Designing a minibinder against prefoldin subunit 2

The starting design was a 67-residue minibinder that lay against two strands and the neighbouring helices of its target, prefoldin subunit 2 from Hanseniaspora. Every structure and binding outcome described here was predicted by computation, and none was measured.

Target sequence: MSAAQFQQKYEVMQQVESRLQNFKKEHEETTLVLNQIEDIRKTKENQKDFDQRKCYRSVGGSLVETTAGEVIPHLNEKLEKLTVLVSELQRDYDELSEEIRQDAIEFQKKNQK

Starting design: GPQFVLIDEGSDGSVTELYIDGVPADIRRQIRRRDSLTVEAELRGRRVTVTFRREDDRTVATVERHQ

Predicted complex (target, then binder):
């Protein structure tokens, strides 16, 4: 493995890490919003119109009218997709990190006296 | 900008509860106009203005945070 090949693999790992952190942050933010909506729902448990309450969600940079009943399933679906993405990127990162560690050890052994 | 706003309304169409990204805002006053409703509120000690405007067949909200 050349130094250039090592550097290229390291750069790919950094790109994967960046995407991983972005999706983790989005997952955390979405979870917080859902938890807070559920807390509001618990306070209004016997209020039969909660699903019809007006909400506004970001669509293309605008806050557009929807309902609480439509938003909650949407956010849950988003969380499910983010969970899969985070898991897959975490696996990719872990595999790349271990490959780089092993390559560095083997390179040093072959070129050190 | 906020990703999510939730409201509750009274029978006269006034906003009685306001949440911005799940955080409750203290409503200070409301100004209704022909095609919009402006809600002045306080969110975590900072002033915010939320304007609800009818655009074609739907309502759109804008949030302005003040220093």
């Amino acid at each position: 493995m050349s130094a250039a090949q090592f550097q290229q693999k390291y750069e790919v790992m950094q790109q994967v890490e960046s995407r991983l952190q972005n999706f983790k942050k989005e997952h955390e933010e979405t979870t917080l919003v859902l938890n807070q909506i559920e807390d509001i729902r618990k306070t209004k448990e016997n209020q039969k119109d909660f699903d019809q309450r007006k909400c506004y969600r970001s669509v293309g940079g605008s806050l557009v009218e929807t309902t609480a009943g439509e938003v909650i399933p949407h956010l849950n679906e988003k969380l499910e997709k983010l969970t899969v993405l985070v898991s897959e990127l975490q696996r990719d990162y872990d595999e790349l990190s271990e490959e780089i560690r092993q390559d560095a050890i083997e390179f040093q052994k072959k070129n050190q006296k | 900008g906020p990703q999510f706003v939730l409201i509750d309304e009274g029978s006269d169409g006034s906003v009685t509860e306001l949440y911005i990204d799940g955080v409750p805002a203290d409503i200070r006053r409301q100004i209704r106009r022909r095609d919009s409703l402006t809600v002045e509120a306080e969110l975590r000690g900072r002033r915010v203005t939320v304007t609800f405007r009818r655009e074609d067949d739907r309502t759109v909200a804008t949030v302005e945070r003040h220093q």

The binder's first strand paired with the target through backbone hydrogen bonds from V5 and I7 to target Y56 and K54, and the preceding loop added one from Q3 to target S58. In the sixth strand, T59 and A61 paired with target E65 and L63. The side chains of V5, I7, F52, T59 and A61 gathered around target Y56, while F4, L6 and Y19 covered a hydrophobic surface that included target V33, I37, I40 and C55. Binder E9 formed a salt bridge with target K54, as did E17 with target K44 and R53.

Each variant was made from, and compared with, the best design so far, called the reference. Residues belong to the binder unless marked as the target's.

1. With I7->P/F52->A in place, the binder was predicted to bind about as well as before. I7 had made backbone hydrogen bonds to target R53 and K54; proline, which has no amide hydrogen, lost these but still rested on target Y56. Alanine at 52 kept little of phenylalanine's contact with that ring. V5 gained contact with target L63, but the contacts did not fully explain why the losses were tolerated. The reference was unchanged.

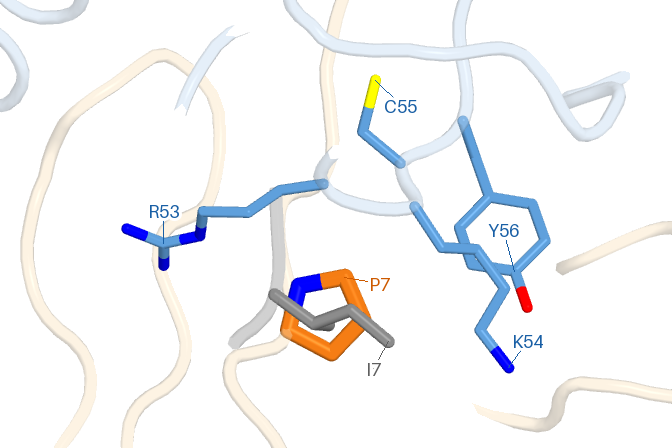
I7->P beside target R53, K54, C55 and Y56, with the old side chain in gray, the new one in orange and target residues in blue. Only one of the repeated predictions is pictured each time, with dashes for its possible hydrogen bonds; the discussion ignores those that don't recur across predictions.

2. F4->W/Q30->N was expected to improve binding, and became the reference. Phenylalanine in the first strand had touched target V33, I37, C55 and V71. Tryptophan kept the first two and hydrogen-bonded to target Q36, which a phenylalanine side chain cannot do. Position 30, in the third strand, had no lasting target contact before or after, so position 4 seemed the likelier cause, although the mutations were not separated.

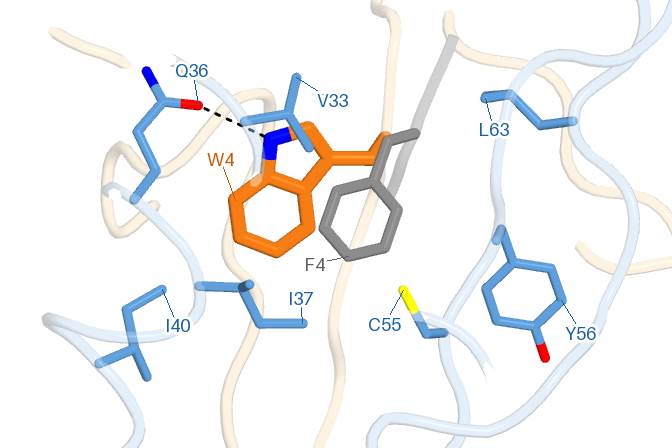
F4->W among target V33, Q36, I37, I40 and C55.

3. The modelled grip of the R58->Q variant neither tightened nor loosened appreciably. Arginine in the sixth strand had lain against target V64, which the shorter glutamine only grazed, and T59 lost contact with target Y56. Neither the charge nor the reach of R58 appeared to matter much. The mutation was not kept.

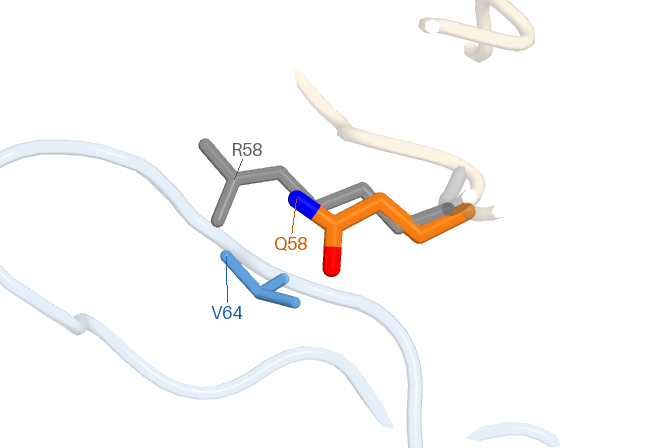
R58->Q next to target V64.

4. Between D8->Y and the reference, the predicted advantage went to the variant. Aspartate in the first strand had formed a salt bridge with target R53. Tyrosine gave up the charge pairing but lay against target K44, F50 and R53, and Y19 gained a hydrogen bond to target K44. Lysine and arginine have long hydrocarbon stems, so this patch probably rewarded a broad ring more than an opposite charge. The variant became the reference.

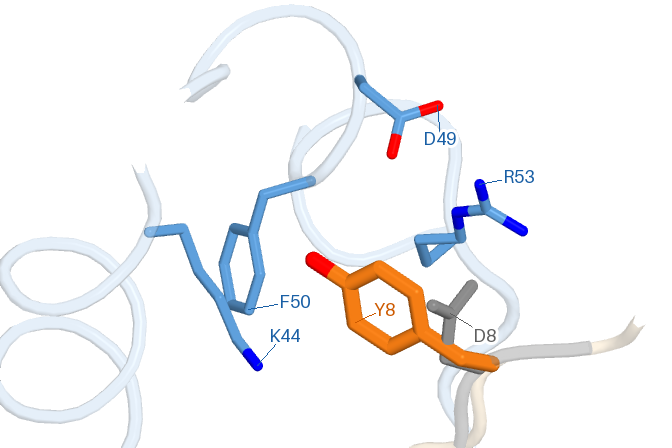
D8->Y with target K44, D49, F50 and R53.

5. When Y8->D/Y19->E/P24->K was introduced, predicted binding declined, and the reference stood. Position 8 lost target K44 and F50, keeping only target R53. In the second strand, glutamate at 19 scarcely reached target I40 and lacked tyrosine's hydrogen bond to target K44. Loop position 24 stayed off the interface. Undoing the gain of variant 4 probably contributed, while the cost of the other mutations could not be separated.

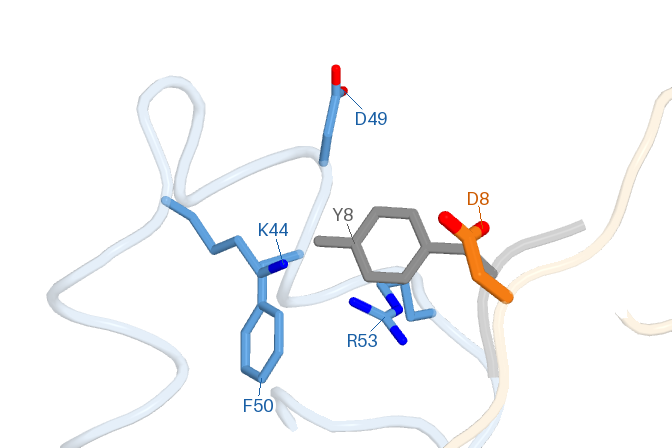
Y8->D with target K44, D49, F50 and R53.

6. The E9->L/D21->S/G22->N variant was predicted to bind far less tightly than the reference, and was discarded. E9 had formed the salt bridge with target K54, while in a loop D21 had made a backbone hydrogen bond to target Q36 and G22 had skimmed the same helix. The variant could not be placed reliably, so its contacts were unknown. Loss of the charge pair and a change in loop shape were both plausible causes.

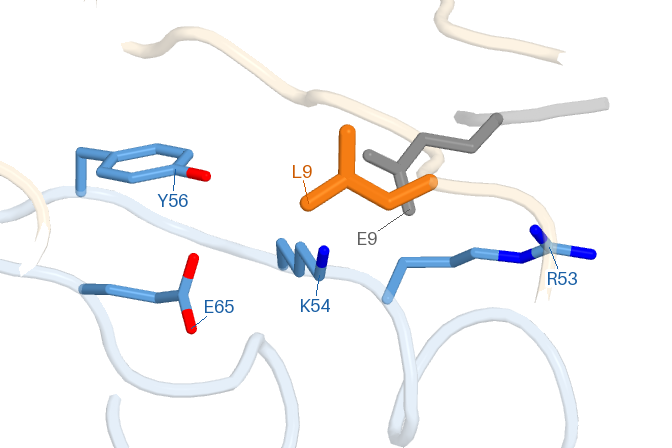
E9->L, with the variant laid onto the earlier design's pose, near target R53, K54, Y56 and E65.

7. With D21->L/A61->S/V63->I in place, the binder was predicted to bind far worse. D21 had bonded to target Q36, the methyl group of A61 had nestled against target Y56 and L63, and binder V63 had lightly touched target L63. No dependable arrangement emerged for the variant. A polar serine may have suited that hydrophobic site poorly, but any of the mutations could have contributed. None was kept.

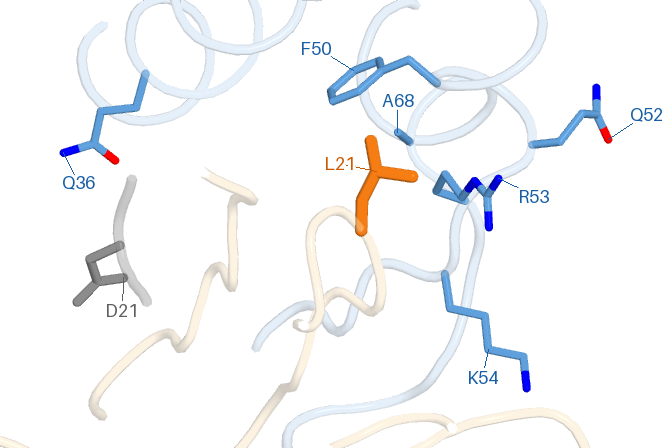
D21->L, with the variant superimposed on the earlier pose, shown with target Q36, F50, R53 and K54.

8. W4->A/E17->N/T59->N was expected to strengthen binding, and all three mutations were carried forward. Alanine gave up tryptophan's hydrogen bond and most of its contact with the target helix, and N17 lost the salt bridge to target K44. N59 kept the backbone pairing with target E65 and added another hydrogen bond to it. Meanwhile Q3 gained hydrogen bonds to target T30 and K78. A smaller residue at 4 may have let the neighbouring loop settle against the helices, although no mutation was tested alone.

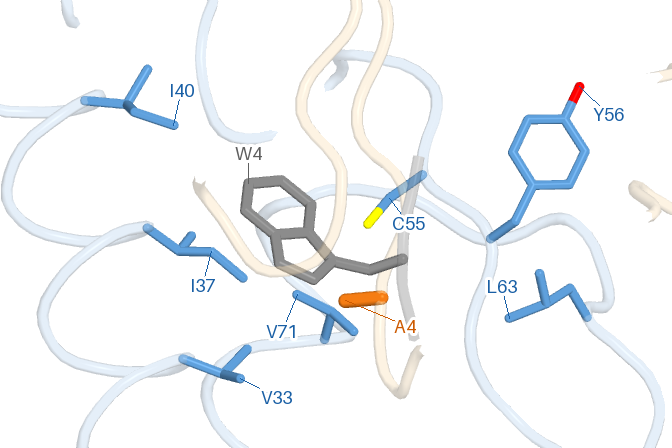
W4->A among target V33, I37, I40, C55 and V71.

9. The modelled grip of the Q3->N/L6->P variant loosened sharply, and the reference was retained. Asparagine preserved the hydrogen bonds to target T30, S58 and K78 but no longer packed closely with the threonine. L6, which in this reference touched target I40, F50 and C55, gave way to a proline touching target I37 and C55. Lost hydrophobic cover or a distorted first strand could have explained the drop, though the shorter side chain at 3 may have shared in it.

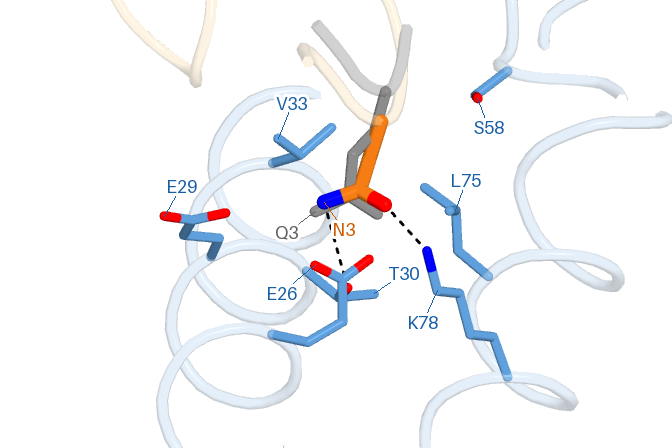
Q3->N near target T30, V33, S58 and K78.

10. V5->I against the reference was a predicted tie. Both residues made the first strand's backbone hydrogen bond to target Y56, and isoleucine added side-chain contact with target Y56 and L63. Both are beta-branched and suit strands, which may have mattered more here than the extra contact. Valine stayed.

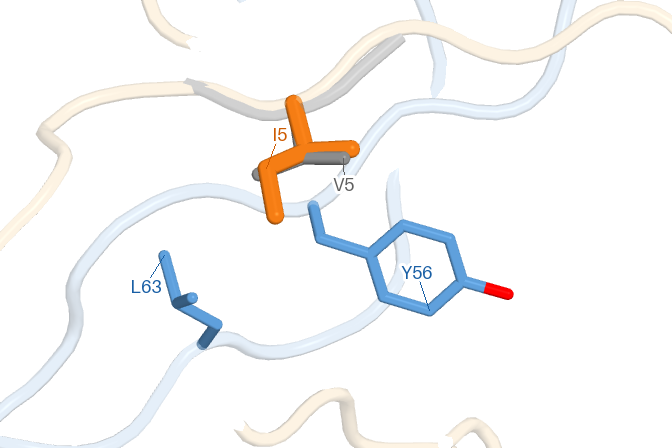
V5->I beside target Y56 and L63.

11. When A61->M was introduced, predicted binding fell steeply. Alanine had fitted against target Y56 and L63 while its backbone paired with the latter; with methionine, the binder had no reliable placement. Because this mutation came alone, the loss could be assigned to position 61. The likely reason was that a long side chain could not fit where the strands met. Alanine was retained.

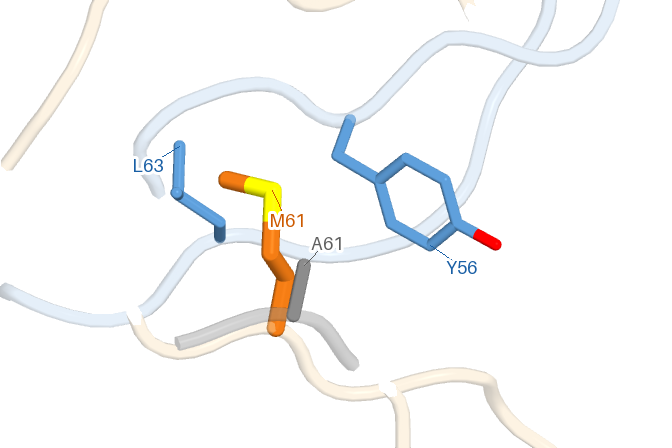
A61->M, with the variant laid onto the earlier pose, beside target Y56 and L63.

12. The I7->L/E9->T/A61->G variant was predicted to bind much less tightly, and was set aside. The backbone of position 7 now paired with target Y56 instead of target K54, whose partner became T9, suggesting that the first strand had slipped by two residues. The E9 salt bridge disappeared, and Y8 lost target K44. Glycine at 61 kept its backbone bond to target L63 but had no side chain to pack. Backbone pairing alone was apparently not enough to preserve the fit.

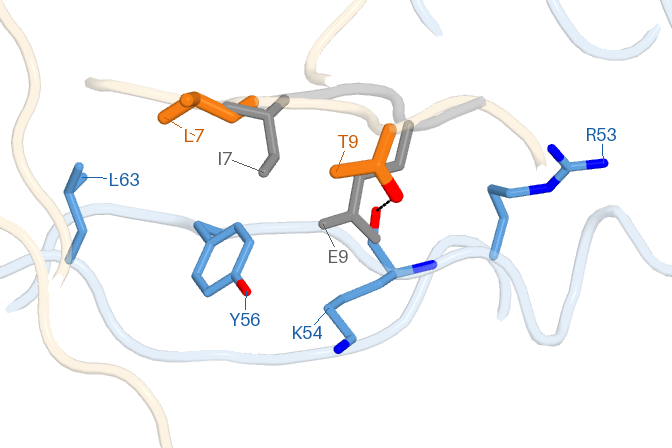
I7->L/E9->T, with the old binder laid onto the new pose, beside target R53, K54, Y56 and L63.

13. With V60->L in place, predicted binding was about the same. Valine in the sixth strand had only brushed target Y56, L63 and V64. Leucine made firmer contact with target V64, but R58 lost its own contact with that residue, so one may simply have replaced the other. The reference did not change.

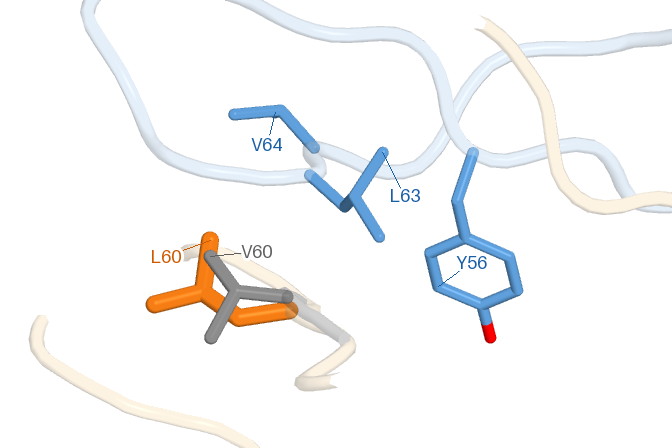
V60->L near target Y56, L63 and V64.

14. L6->E/D21->N was expected to weaken binding greatly, and was not adopted. Glutamate at 6 still touched target F50 and C55 but lost target I40, while asparagine at 21 rested on target V33 just as aspartate had. Burying a carboxylate among nonpolar groups is costly because it must shed water without gaining a partner. That made position 6 the more plausible cause, without excluding position 21.

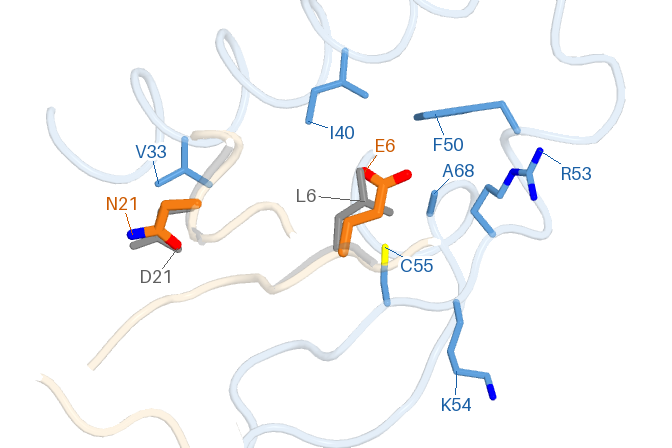
L6->E/D21->N with target V33, I40, F50 and C55.

15. The computed grip of the E9->Q/D21->Y variant loosened greatly. E9 had paired with target K54 and D21 had touched target V33, but the variant yielded no trustworthy complex for comparison. Glutamine keeps the size of glutamate without the charge needed for a salt bridge, and tyrosine might have crowded the loop against the helix. Neither mutation was kept.

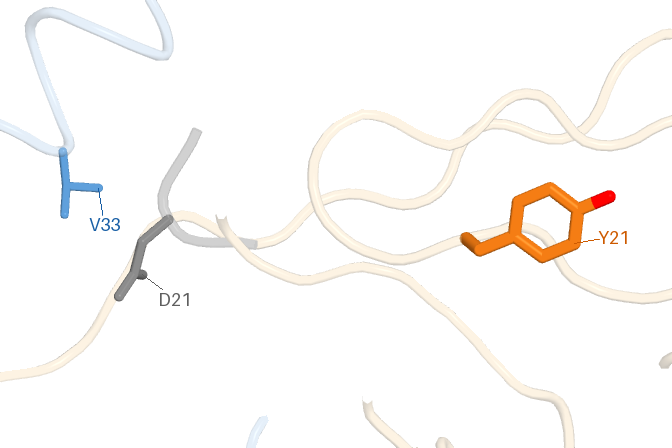
D21->Y, with the variant superimposed on the earlier pose, next to target V33.

16. Between A4->M/F52->W/V60->P and the reference, a large predicted advantage lay with the reference, which was retained. The binder sat differently on the target. Methionine reached target E29, T30 and V33, whereas alanine had made only glancing contacts. Tryptophan at 52, in the fifth strand, kept target Y56 and added target L63, and P60 hardly met target G61 and S62. Proline may have disturbed the sixth strand, or the added bulk may have displaced the binder.

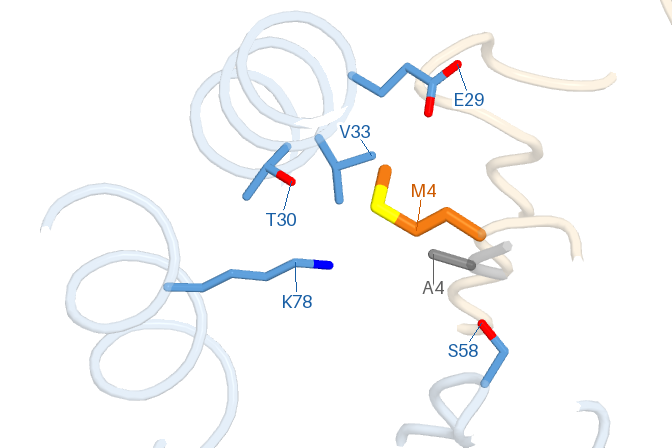
A4->M, with the old binder laid onto the new pose, near target E29, T30, V33, S58 and K78.

17. When Q3->D/A61->S was introduced, predicted binding declined sharply, and the variant was dropped. Q3 had bonded to target T30 and K78, and A61 had sat against target Y56 and L63; the new contacts could not be established. Aspartate is shorter than glutamine and lacks its side-chain hydrogen-bond donor. Serine at 61 again accompanied a large loss, as in variant 7, but was not isolated in either.

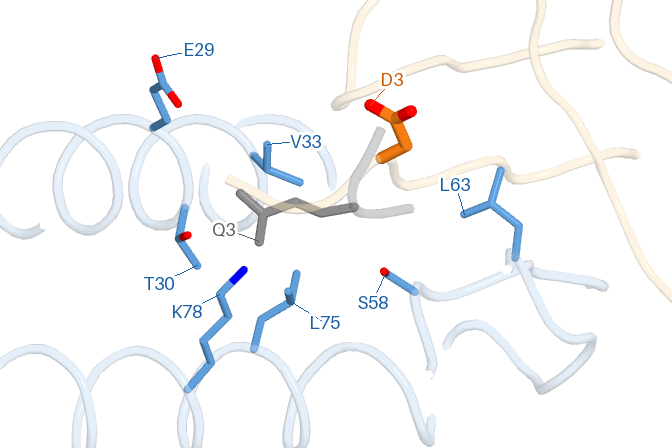
Q3->D, with the variant laid onto the earlier pose, near target T30, S58, L75 and K78.

18. The G22->Y/N59->H/A61->V variant was expected to bind far less tightly, and the reference stood. G22 had lain close to target Q36, I37 and I40, while N59 and A61 had paired with target E65 and L63. All three residues grew, and no credible bound arrangement was found. Crowding at 61 would agree with variant 11, although the other sites could also have suffered.

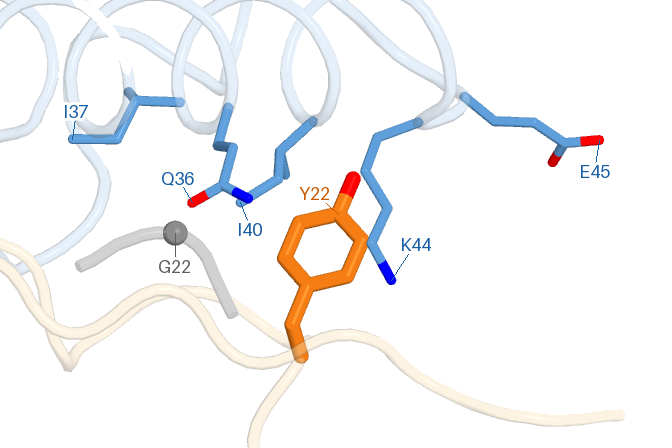
G22->Y, with the variant superimposed on the earlier pose, beside target Q36, I37, I40 and K44.

19. With Q3->G/G22->W in place, the binder was predicted to bind far worse, and neither mutation was kept. Glycine removed the side chain that had bonded to target T30 and K78, and tryptophan put a large ring into the loop that had skirted target Q36, I37 and I40. The variant's position on the target was too uncertain to show which change mattered.

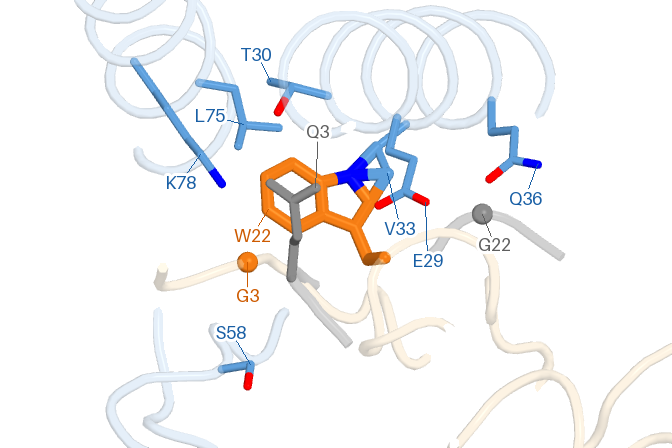
Q3->G/G22->W with target T30, V33, Q36, S58 and K78.

The best design was variant 8, which was predicted to bind far better than the starting design and had a confidently modelled interface. Relative to the start, it carried F4->A/D8->Y/E17->N/Q30->N/T59->N.

Final design: GPQAVLIYEGSDGSVTNLYIDGVPADIRRNIRRRDSLTVEAELRGRRVTVTFRREDDRNVATVERHQ

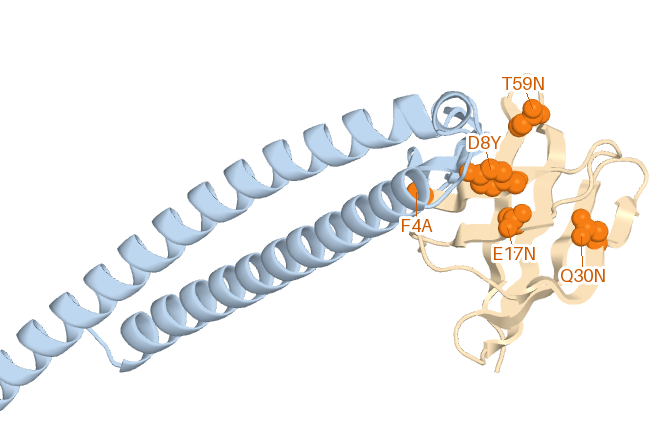
The whole final complex, with the target in pale blue, the binder in pale orange and the side chains that differ from the start as orange spheres.

The predictions favored a binder that paired with both target strands, through V5 and I7 on one side and N59 and A61 on the other. The clearest side-chain preferences came from single mutations: tyrosine over aspartate at 8, against target K44 and R53, and alanine over methionine at 61, against target Y56 and L63. Glycine, serine and valine at 61 also appeared only in much poorer variants.

Less directly, the predictions favored glutamine at 3 for hydrogen bonds to target T30 and K78, hydrophobic leucine at 6 against target I40, F50 and C55, and acidic glutamate at 9 opposite target K54. Combined mutations likewise supported tyrosine at 19 over target I40 and asparagine at 59 beside target E65. Position 4 followed no simple size rule, since both tryptophan and alanine appeared in improved variants, and modest changes at 5, 58 and 60 made little difference.

The changes to avoid, on these predictions, were added bulk at 61 and, more tentatively, a negative charge or proline at 6 and replacement of the loop residues D21 and G22. Extra contact alone did not ensure better predicted binding, and the favored designs fitted their side chains to the target while keeping the strands in register.